Side-chain substitutions in a minibinder for a glutaredoxin domain-containing protein

The target, a glutaredoxin domain-containing protein from the Terrabacteria group: MSMFSTLSPYGRLSAPPVVPVVVYGRRWCGLTQMVRRYLDRNGIPYEYVDLDAHPEARSRLAWMTGGRVYNPVVYVGGEVLVQPTIGELQWALSRSGQR

The starting design, an 81-residue minibinder: QSPAAREAARRLFDDYFRNSPGDPEAIDNLLQSLAELGYEEKVEEYFERMLDRVEAAGATHEAFRRADDEMIRELSDAILN

This is the structural model for those sequences.
């Protein structure tokens, strides 16, 4: 059973077979850009969805989180991280095998 | 950057330090406003240095918050001086 293949709010109707990392957030948000730079520095592929440029993604994310849009929201495998620290991100990546 | 952009940036920093220092939402709004004034490259450098400091200090909420405070003052110096 896959809870992520048919109900993903992350801009796709189903998750790809390889567990991706997806970063949702505003371009000039410090936490969002620190997450992206950390992923870049560690060679971890990810999709970035700029919430100011994609109102449909913002609406879907708000639905998932009770009506409020948080910056950033990071999808790592089967986990949704809301405004993670770099340490929380590192831990989630290690569990997902995206190290 | 033009003198007008620098004066506008000065006002943004003054308002931030007076009203909302350390507030994460205020920091993000400040960074967006600075980028809109044409300081995108400085804001990008701020993000790079912030990650450097957080990684060096350990990845905790307190280390992250402390890096923000110091880095905003450095950003102000880099833009206004």
């Amino acid at each position: 059973m896959s809870m992520f293949s048919t109900l993903s709010p992350y801009g796709r109707l189903s998750a790809p077979p390889v567990v991706p990392v997806v970063v949702y957030g505003r371009r000039w948000c410090g936490l969002t850009q620190m997450v992206r730079r950390y992923l870049d520095r560690n060679g971890i592929p990810y999709e970035y969805v700029d919430l100011d440029a994609h109102p449909e993604a913002r609406s879907r994310l708000a639905w998932m989180t009770g009506g409020r849009v948080y910056n950033p929201v990071v999808y790592v495998g089967g986990e949704v991280l809301v405004q993670p620290t770099i340490g929380e991100l590192q831990w989630a990546l290690s569990r997902s095998g995206q190290r | 950057q033009s003198p007008a952009a620098r004066e506008a940036a000065r006002r943004l920093f003054d308002d931030y330090f007076r009203n909302s220092p350390g507030d994460p939402e205020a920091i993000d709004n400040l960074l967006q406003s600075l980028a809109e004034l044409g300081y995108e490259e400085k804001v990008e450098e701020y993000f790079e240095r912030m990650l450097d400091r957080v990684e060096a200090a350990g990845a905790t909420h307190e280390a992250f918050r402390r890096a923000d405070d110091e880095m905003i003052r450095e950003l102000s110096d880099a833009i206004l001086n």

The site on the target runs from a loop carrying Arg26, Arg27, Trp28 and Cys29 into a helix, where Gly30, Leu31 and Met34 offer a nonpolar surface alongside Gln33, Arg37 and Arg41. It therefore combines hydrophobic patches with abundant positive charge. Binder helix 2 and the start of helix 3 gather around the target's Trp28, the rest of helix 3 follows the target helix, and helix 4 meets the target's Leu31 and Met34.

All structures and outcomes here are computed predictions, not measurements. Every substitution is in the binder, and each mutant is made from, and compared with, the best design so far.

1. A59T alters a binder loop residue that rests against the target's Ile86. Predicted binding is essentially unchanged, and the starting design is kept. The threonine finds no lasting partner, which suggests that this small hydrophobic contact contributes little.

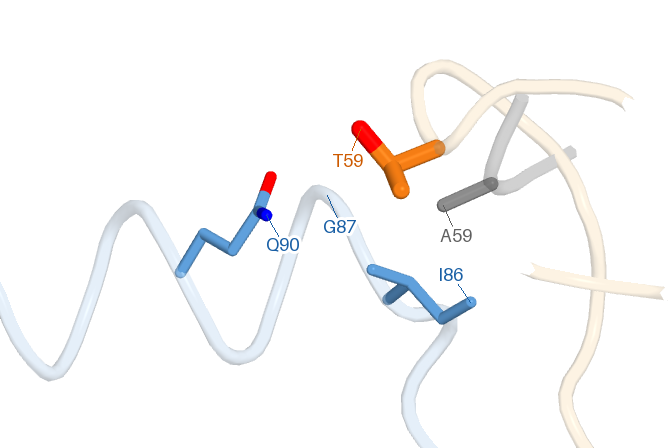
A59T beside target Ile86, Gly87 and Gln90, with the old side chain in gray, the new one in orange and target residues in blue. Only one of the repeated predictions is pictured each time, with dashes for its possible hydrogen bonds; the description keeps to bonds found in a majority of the models.

2. E44R reverses a charge in helix 3, where Glu44 forms salt bridges with the target's Arg27 and Arg37 and touches its Trp28. The mutant is less likely to bind, by the model, and is dropped. Arg44 makes no stable contact, and binder Phe47 and Val54 lose their packing against target Arg37 and Met34, respectively. A positive side chain is probably repelled by the arginines that the glutamate attracted.

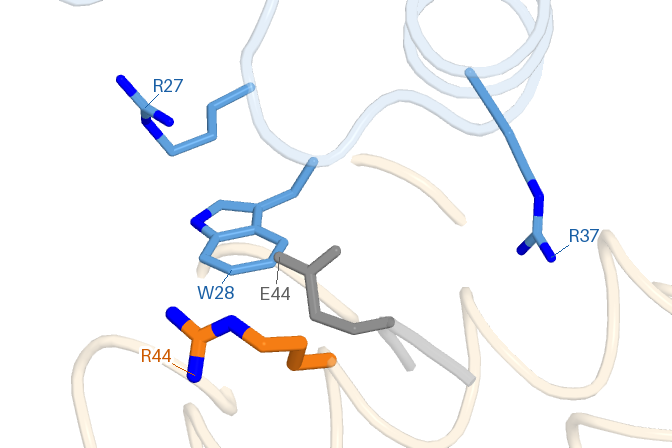
E44R with target Arg27, Trp28 and Arg37.

3. D52Y and A59N come together. Binder Asp52, in helix 3, pairs with target Arg41, while Ala59 touches target Ile86. The model finds binding about as likely as before, and neither substitution is kept. Tyr52 has no steady partner and binder Glu48 also loses its bridge to Arg41, but Asn59 still reaches Ile86. New hydrogen bonds, from binder Asn29 to target Arg26 and from binder His61 to the backbone of target Pro84, may offset the losses.

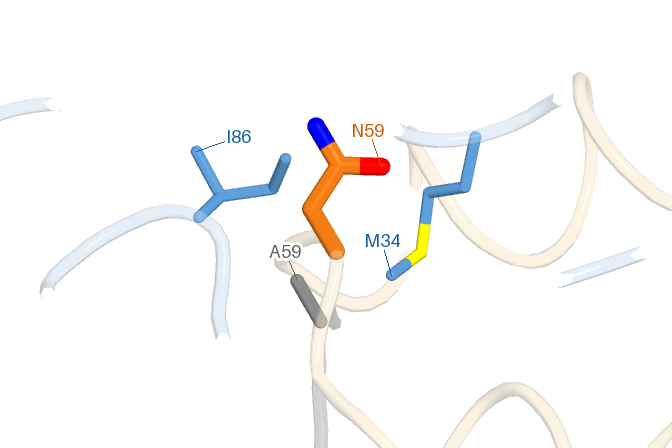
A59N near target Met34 and Ile86, with the old binder laid onto the new pose.

4. Q32I is combined with D52Y. Gln32, in helix 2, hydrogen-bonds to the target's Arg26 and lies against its Trp28, and binder Asp52 bridges to target Arg41. The pair is predicted to impair binding severely and is discarded. The model cannot place this binder reliably, so there are no new contacts to interpret. Since D52Y is tolerated in mutant 3, suspicion falls on isoleucine, whose branch near the backbone may fit this helical position poorly, but its effect is not isolated.

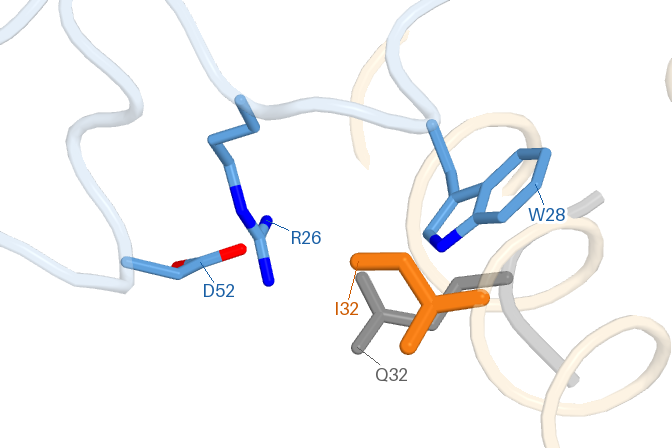
Q32I with the target's Arg26, Trp28 and Asp52.

5. E55D shortens a helix 3 acid that pairs with target Arg41, and F64M replaces a helix 4 ring lying on target Leu31 and Met34. Together they make the design less likely to bind, by the model, so both are left behind. Neither new side chain holds a contact with the target. Aspartate may fall short of the arginine, and flexible methionine may settle poorly on the nonpolar patch; either could account for the result.

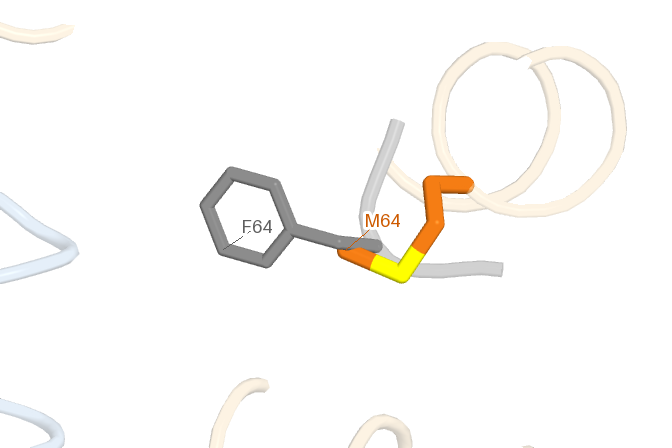
F64M, with the old binder laid onto the new pose and no target residue close enough to draw.

6. D28E lengthens an acid in helix 2, where Asp28 touches the target's Cys29 and hydrogen-bonds to the backbone of its Gly30. This substitution is predicted to improve binding, and the mutant becomes the best design so far. Glu28 forms a salt bridge with target Arg26, hydrogen-bonds to target Asn71 and lies along Arg26, Trp28 and Cys29 in the target loop. Binder Glu40 also gains a bridge to target Arg27. The extra methylene probably lets the same charge reach partners that aspartate cannot.

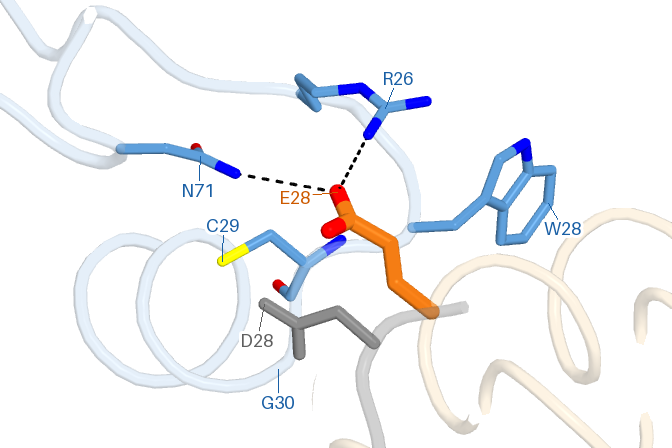
D28E among target Arg26, Trp28, Cys29, Gly30 and Asn71.

7. H61Y enlarges a ring in helix 4. In the Glu28 design, His61 hydrogen-bonds to the backbone of target Gln83 and rests on target Thr85. The prediction hardly moves, and histidine stays. Tyr61 only grazes Thr85 and lacks the hydrogen bond, so these contacts appear dispensable.

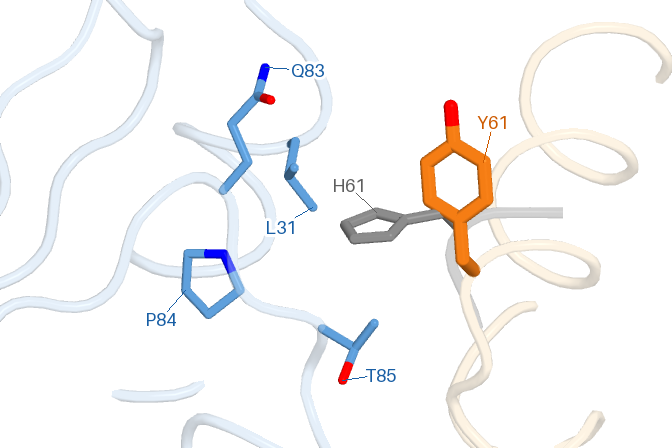
H61Y beside target Leu31, Gln83, Pro84 and Thr85.

8. F64I exchanges the helix 4 phenylalanine, now covering target Gly30, Leu31 and Met34, for a smaller aliphatic residue. By the model, the mutant is no more or less likely to bind, and it is not carried forward. Ile64 still meets the target's Leu31 and Met34, while binder Met50 picks up the contact with Gly30. An aromatic ring seems unnecessary as long as the patch remains covered.

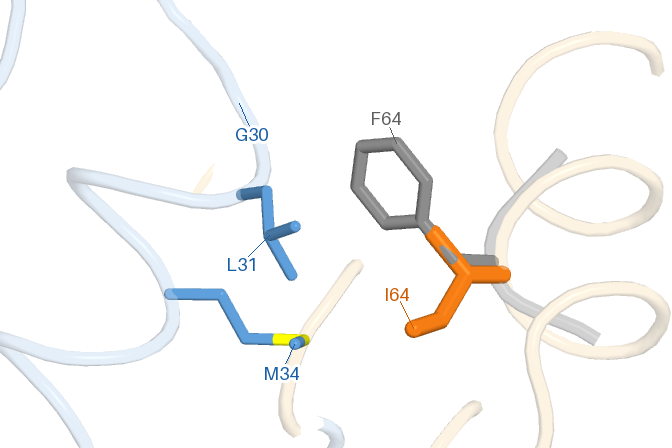
F64I against target Gly30, Leu31 and Met34.

9. E40Q removes the charge from a helix 3 residue that bridges to the target's Arg27 and touches its Trp28. The effect on predicted binding is negligible, and Glu40 is retained. Glutamine keeps the tryptophan contact but gives up the salt bridge. That bridge may be worth little, as is common when water competes for surface charges.

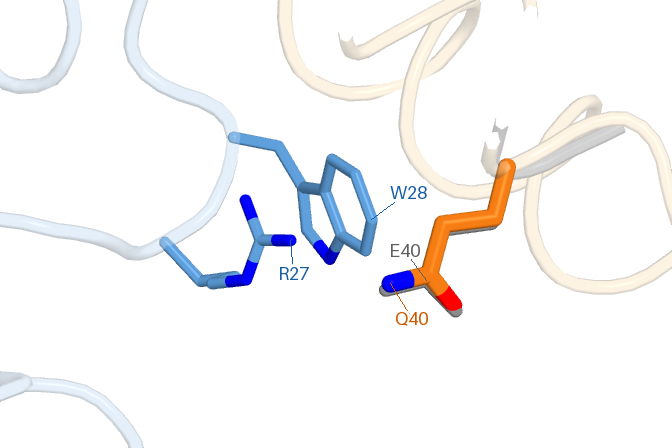
E40Q with target Arg27 and Trp28.

10. E28R reverses the charge of binder Glu28, which pairs with target Arg26, hydrogen-bonds to target Asn71 and packs along the target loop. The model predicts impaired binding, so glutamate stays. Arg28 still touches the target's Arg26, Trp28 and Cys29, but it sets a positive charge close to Arg26. Repulsion and the missing polar bonds are the likely costs, and a new bridge from binder Glu25 to Arg26 evidently does not repay them.

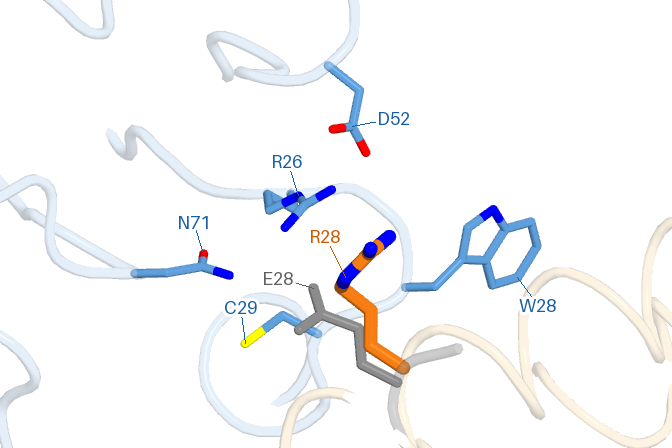
E28R among the target's Arg26, Trp28, Cys29, Asp52 and Asn71.

11. E28S puts a short, neutral side chain in place of the same glutamate, the partner of target Arg26 and Asn71. This mutant is less likely to bind, by the model, and is set aside. Ser28 hydrogen-bonds to the backbone of target Trp28 but loses the glutamate's contacts. Because serine brings no repulsion, the result suggests that the long acid makes a contribution of its own.

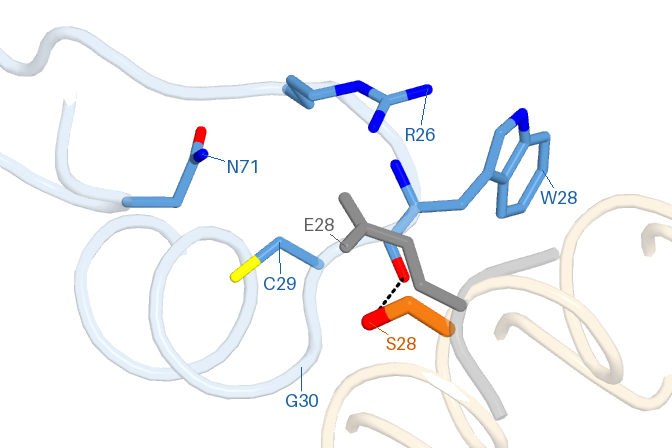
E28S with target Arg26, Trp28, Cys29, Gly30 and Asn71.

12. F47I trims a helix 3 residue whose ring touches target Trp28, Gly30, Gln33 and Arg37. The model makes this mutant more likely to bind, and Ile47 joins Glu28 in the best design so far. Isoleucine contacts only the target's Trp28 and Gln33, but its neighbors close in on that tryptophan: binder Leu31 and Glu44 now pack against it, and binder Gln32 hydrogen-bonds to it. Less bulk at position 47 may let the tryptophan sit better between helices 2 and 3, outweighing the loss of the bridge from Glu44 to target Arg37.

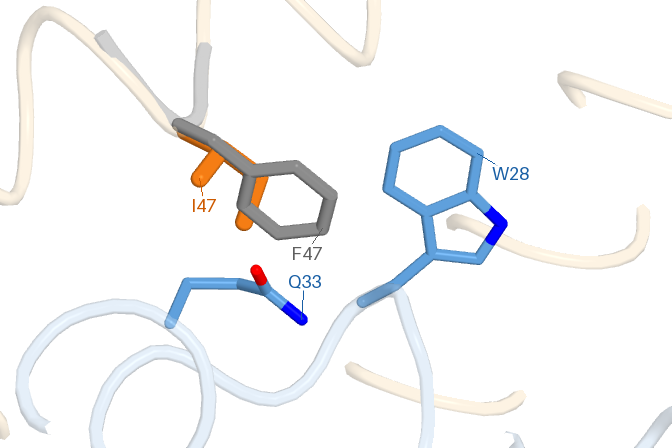
F47I beside target Trp28 and Gln33, with the old binder laid onto the new pose.

13. L51M changes the helix 3 leucine that lies across target Gly30, Gln33, Met34 and Arg37. Predicted binding stays level, and leucine is kept. Met51 preserves these contacts except the one with Gly30, while binder Val54 loses touch with target Met34. A nonpolar chain of similar size apparently does much the same job.

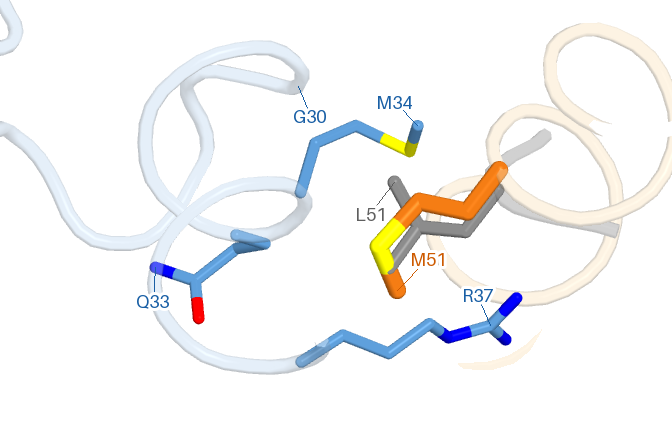
L51M against target Gly30, Gln33, Met34 and Arg37.

14. F64I is now made in the Ile47 design, where Phe64 again covers target Gly30, Leu31 and Met34. It is predicted neither to improve nor to impair binding, and is not adopted. Ile64 touches only the target's Leu31, and binder Glu28 loses its hydrogen bond to target Asn71. The thinner contacts do not explain why the prediction holds up.

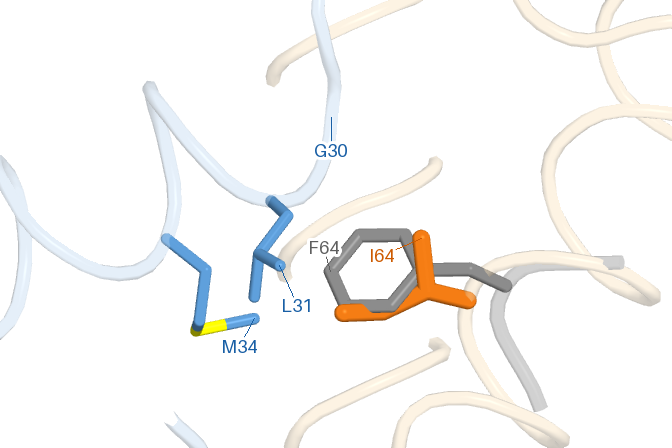
F64I in the Ile47 design, with target Gly30, Leu31 and Met34.

15. N29D and I47M alter helices 2 and 3. Asn29 hydrogen-bonds to target Arg26, and Ile47 touches target Trp28 and Gln33. The double mutant is about as likely to bind, by the model, so the best design so far stands. Asp29 turns the hydrogen bond into a salt bridge and Met47 extends its packing to target Gly30, while binder His61 lets go of target Gln83. The effects may cancel, or each may simply be small.

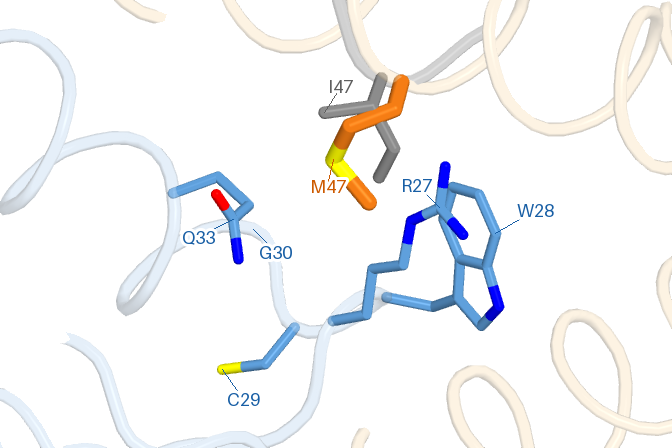
I47M with target Arg27, Trp28, Cys29, Gly30 and Gln33.

16. E28F places an aromatic ring where Glu28 bridges to target Arg26, hydrogen-bonds to target Asn71 and touches target Cys29. The substitution is predicted to impair binding and is rejected. Phe28 lies against the target's Arg26 and Trp28 but cannot make the polar bonds, and binder Asn29 also loses its hydrogen bond to Arg26. Although binder Glu25 pairs with that arginine instead, packing alone seems a poor replacement for the carboxylate at position 28.

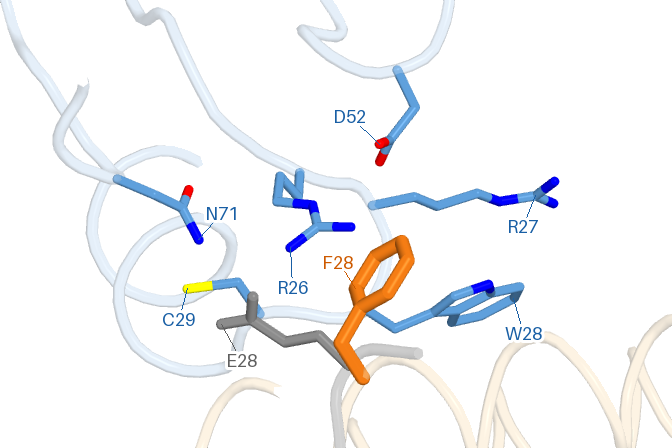
E28F among the target's Arg26, Arg27, Trp28, Cys29, Asp52 and Asn71.

17. L51F and E55K sit a turn apart on helix 3. Leu51 covers target Gly30, Gln33, Met34 and Arg37, while Glu55 touches target Met34 and bridges to target Arg37 and Arg41. By the model, this mutant is far less likely to bind, and neither substitution survives. Phe51 retains most of the leucine's contacts, but Lys55 has no stable partner, and binder Asp52 loses its bridge to Arg37. Reversing a charge beside the arginines is a plausible cause, though the bulkier ring may share the blame.

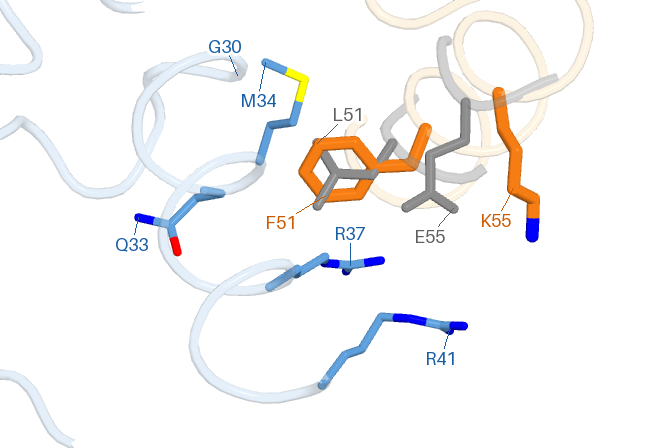
L51F and E55K with target Gly30, Gln33, Met34, Arg37 and Arg41.

18. Q32L and I47H both change neighbors of the target's Trp28. Binder Gln32 packs against it and hydrogen-bonds to it, and Ile47 touches both it and target Gln33. The pair is predicted to improve binding, giving a new best design so far. Leu32 lays a nonpolar surface against the tryptophan, and His47 both touches it and hydrogen-bonds to its backbone, while binder Glu40 loses its contacts with the target loop. Hydrophobic cover combined with a backbone hydrogen bond may hold that loop more snugly, but neither substitution can be credited alone.

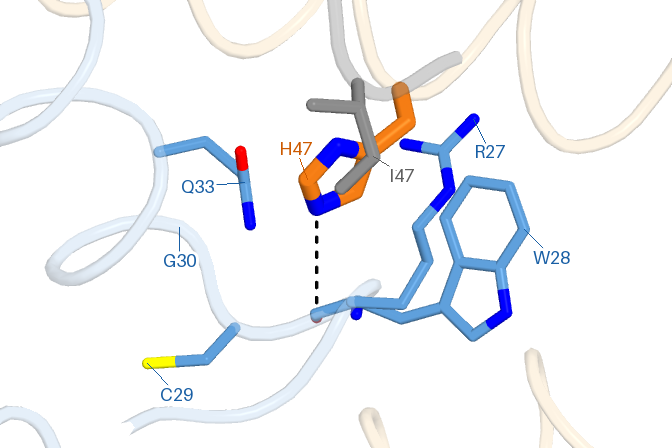
I47H with target Arg27, Trp28, Cys29, Gly30 and Gln33.

19. F64I is made in the design carrying Leu32 and His47, with Phe64 still resting on target Gly30, Leu31 and Met34. The model sees no appreciable change in the likelihood of binding, and phenylalanine remains. Ile64 touches the target's Gly30 and Leu31, while binder Val54 reaches target Met34 and binder His61 reaches target Leu31. As in mutant 8, neighbors appear to make up for the smaller side chain.

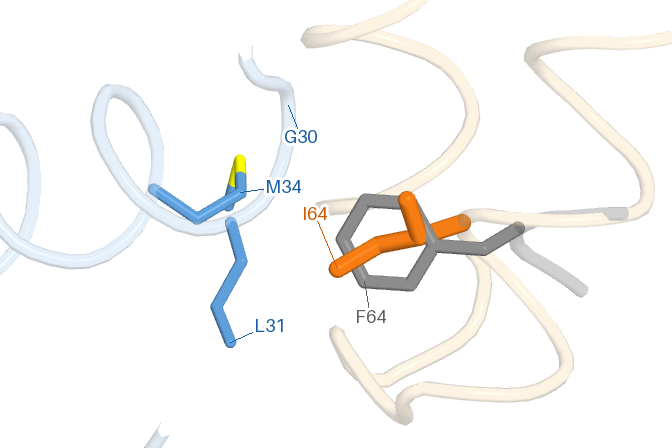
F64I in the Leu32 and His47 design, with target Gly30, Leu31 and Met34.

The best design overall is mutant 18, which differs from the start by D28E, Q32L and F47H. By the model it is far more likely to bind than the starting design, and its interface is predicted with confidence.

Its sequence: QSPAAREAARRLFDDYFRNSPGDPEAIENLLLSLAELGYEEKVEEYHERMLDRVEAAGATHEAFRRADDEMIRELSDAILN

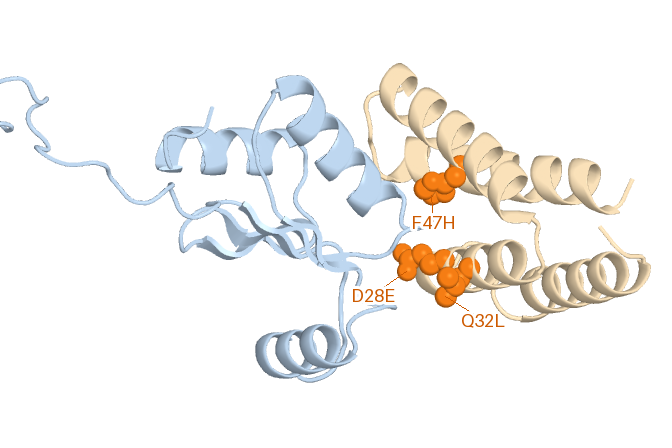
The whole final complex, with the target in pale blue, the binder in pale orange and the side chains that differ from the start as orange spheres.

The predictions favor a binder that encloses the target's Trp28. Binder Leu31, Leu32, Ala35 and Val43 supply a nonpolar lining, and His47 adds packing and a hydrogen bond to the tryptophan's backbone. At position 47, isoleucine fares better than bulky phenylalanine, and histidine does better still when accompanied by Leu32.

Around this pocket, the predictions favor acids that reach the target's arginines. The clearest case is binder Glu28, which pairs with target Arg26 and outperforms aspartate, serine, arginine and phenylalanine. Binder Glu44 meets target Arg27, and binder Glu25 meets target Arg58. Binder Glu48, Asp52 and Glu55 gather at target Arg37, with Glu55 also reaching target Arg41.

Over the target's Gly30, Leu31 and Met34, the model accepts some variety in hydrophobic side chains: leucine or methionine at binder position 51, and phenylalanine or isoleucine at 64. Binder positions 40, 59 and 61 are indifferent to the substitutions tried. The main things to avoid are positive charge at binder positions 28 and 44 and any loss of the long acid at 28. Shortening or reversing Glu55 and placing isoleucine at 32 also look unfavorable, although that evidence comes only from double mutants.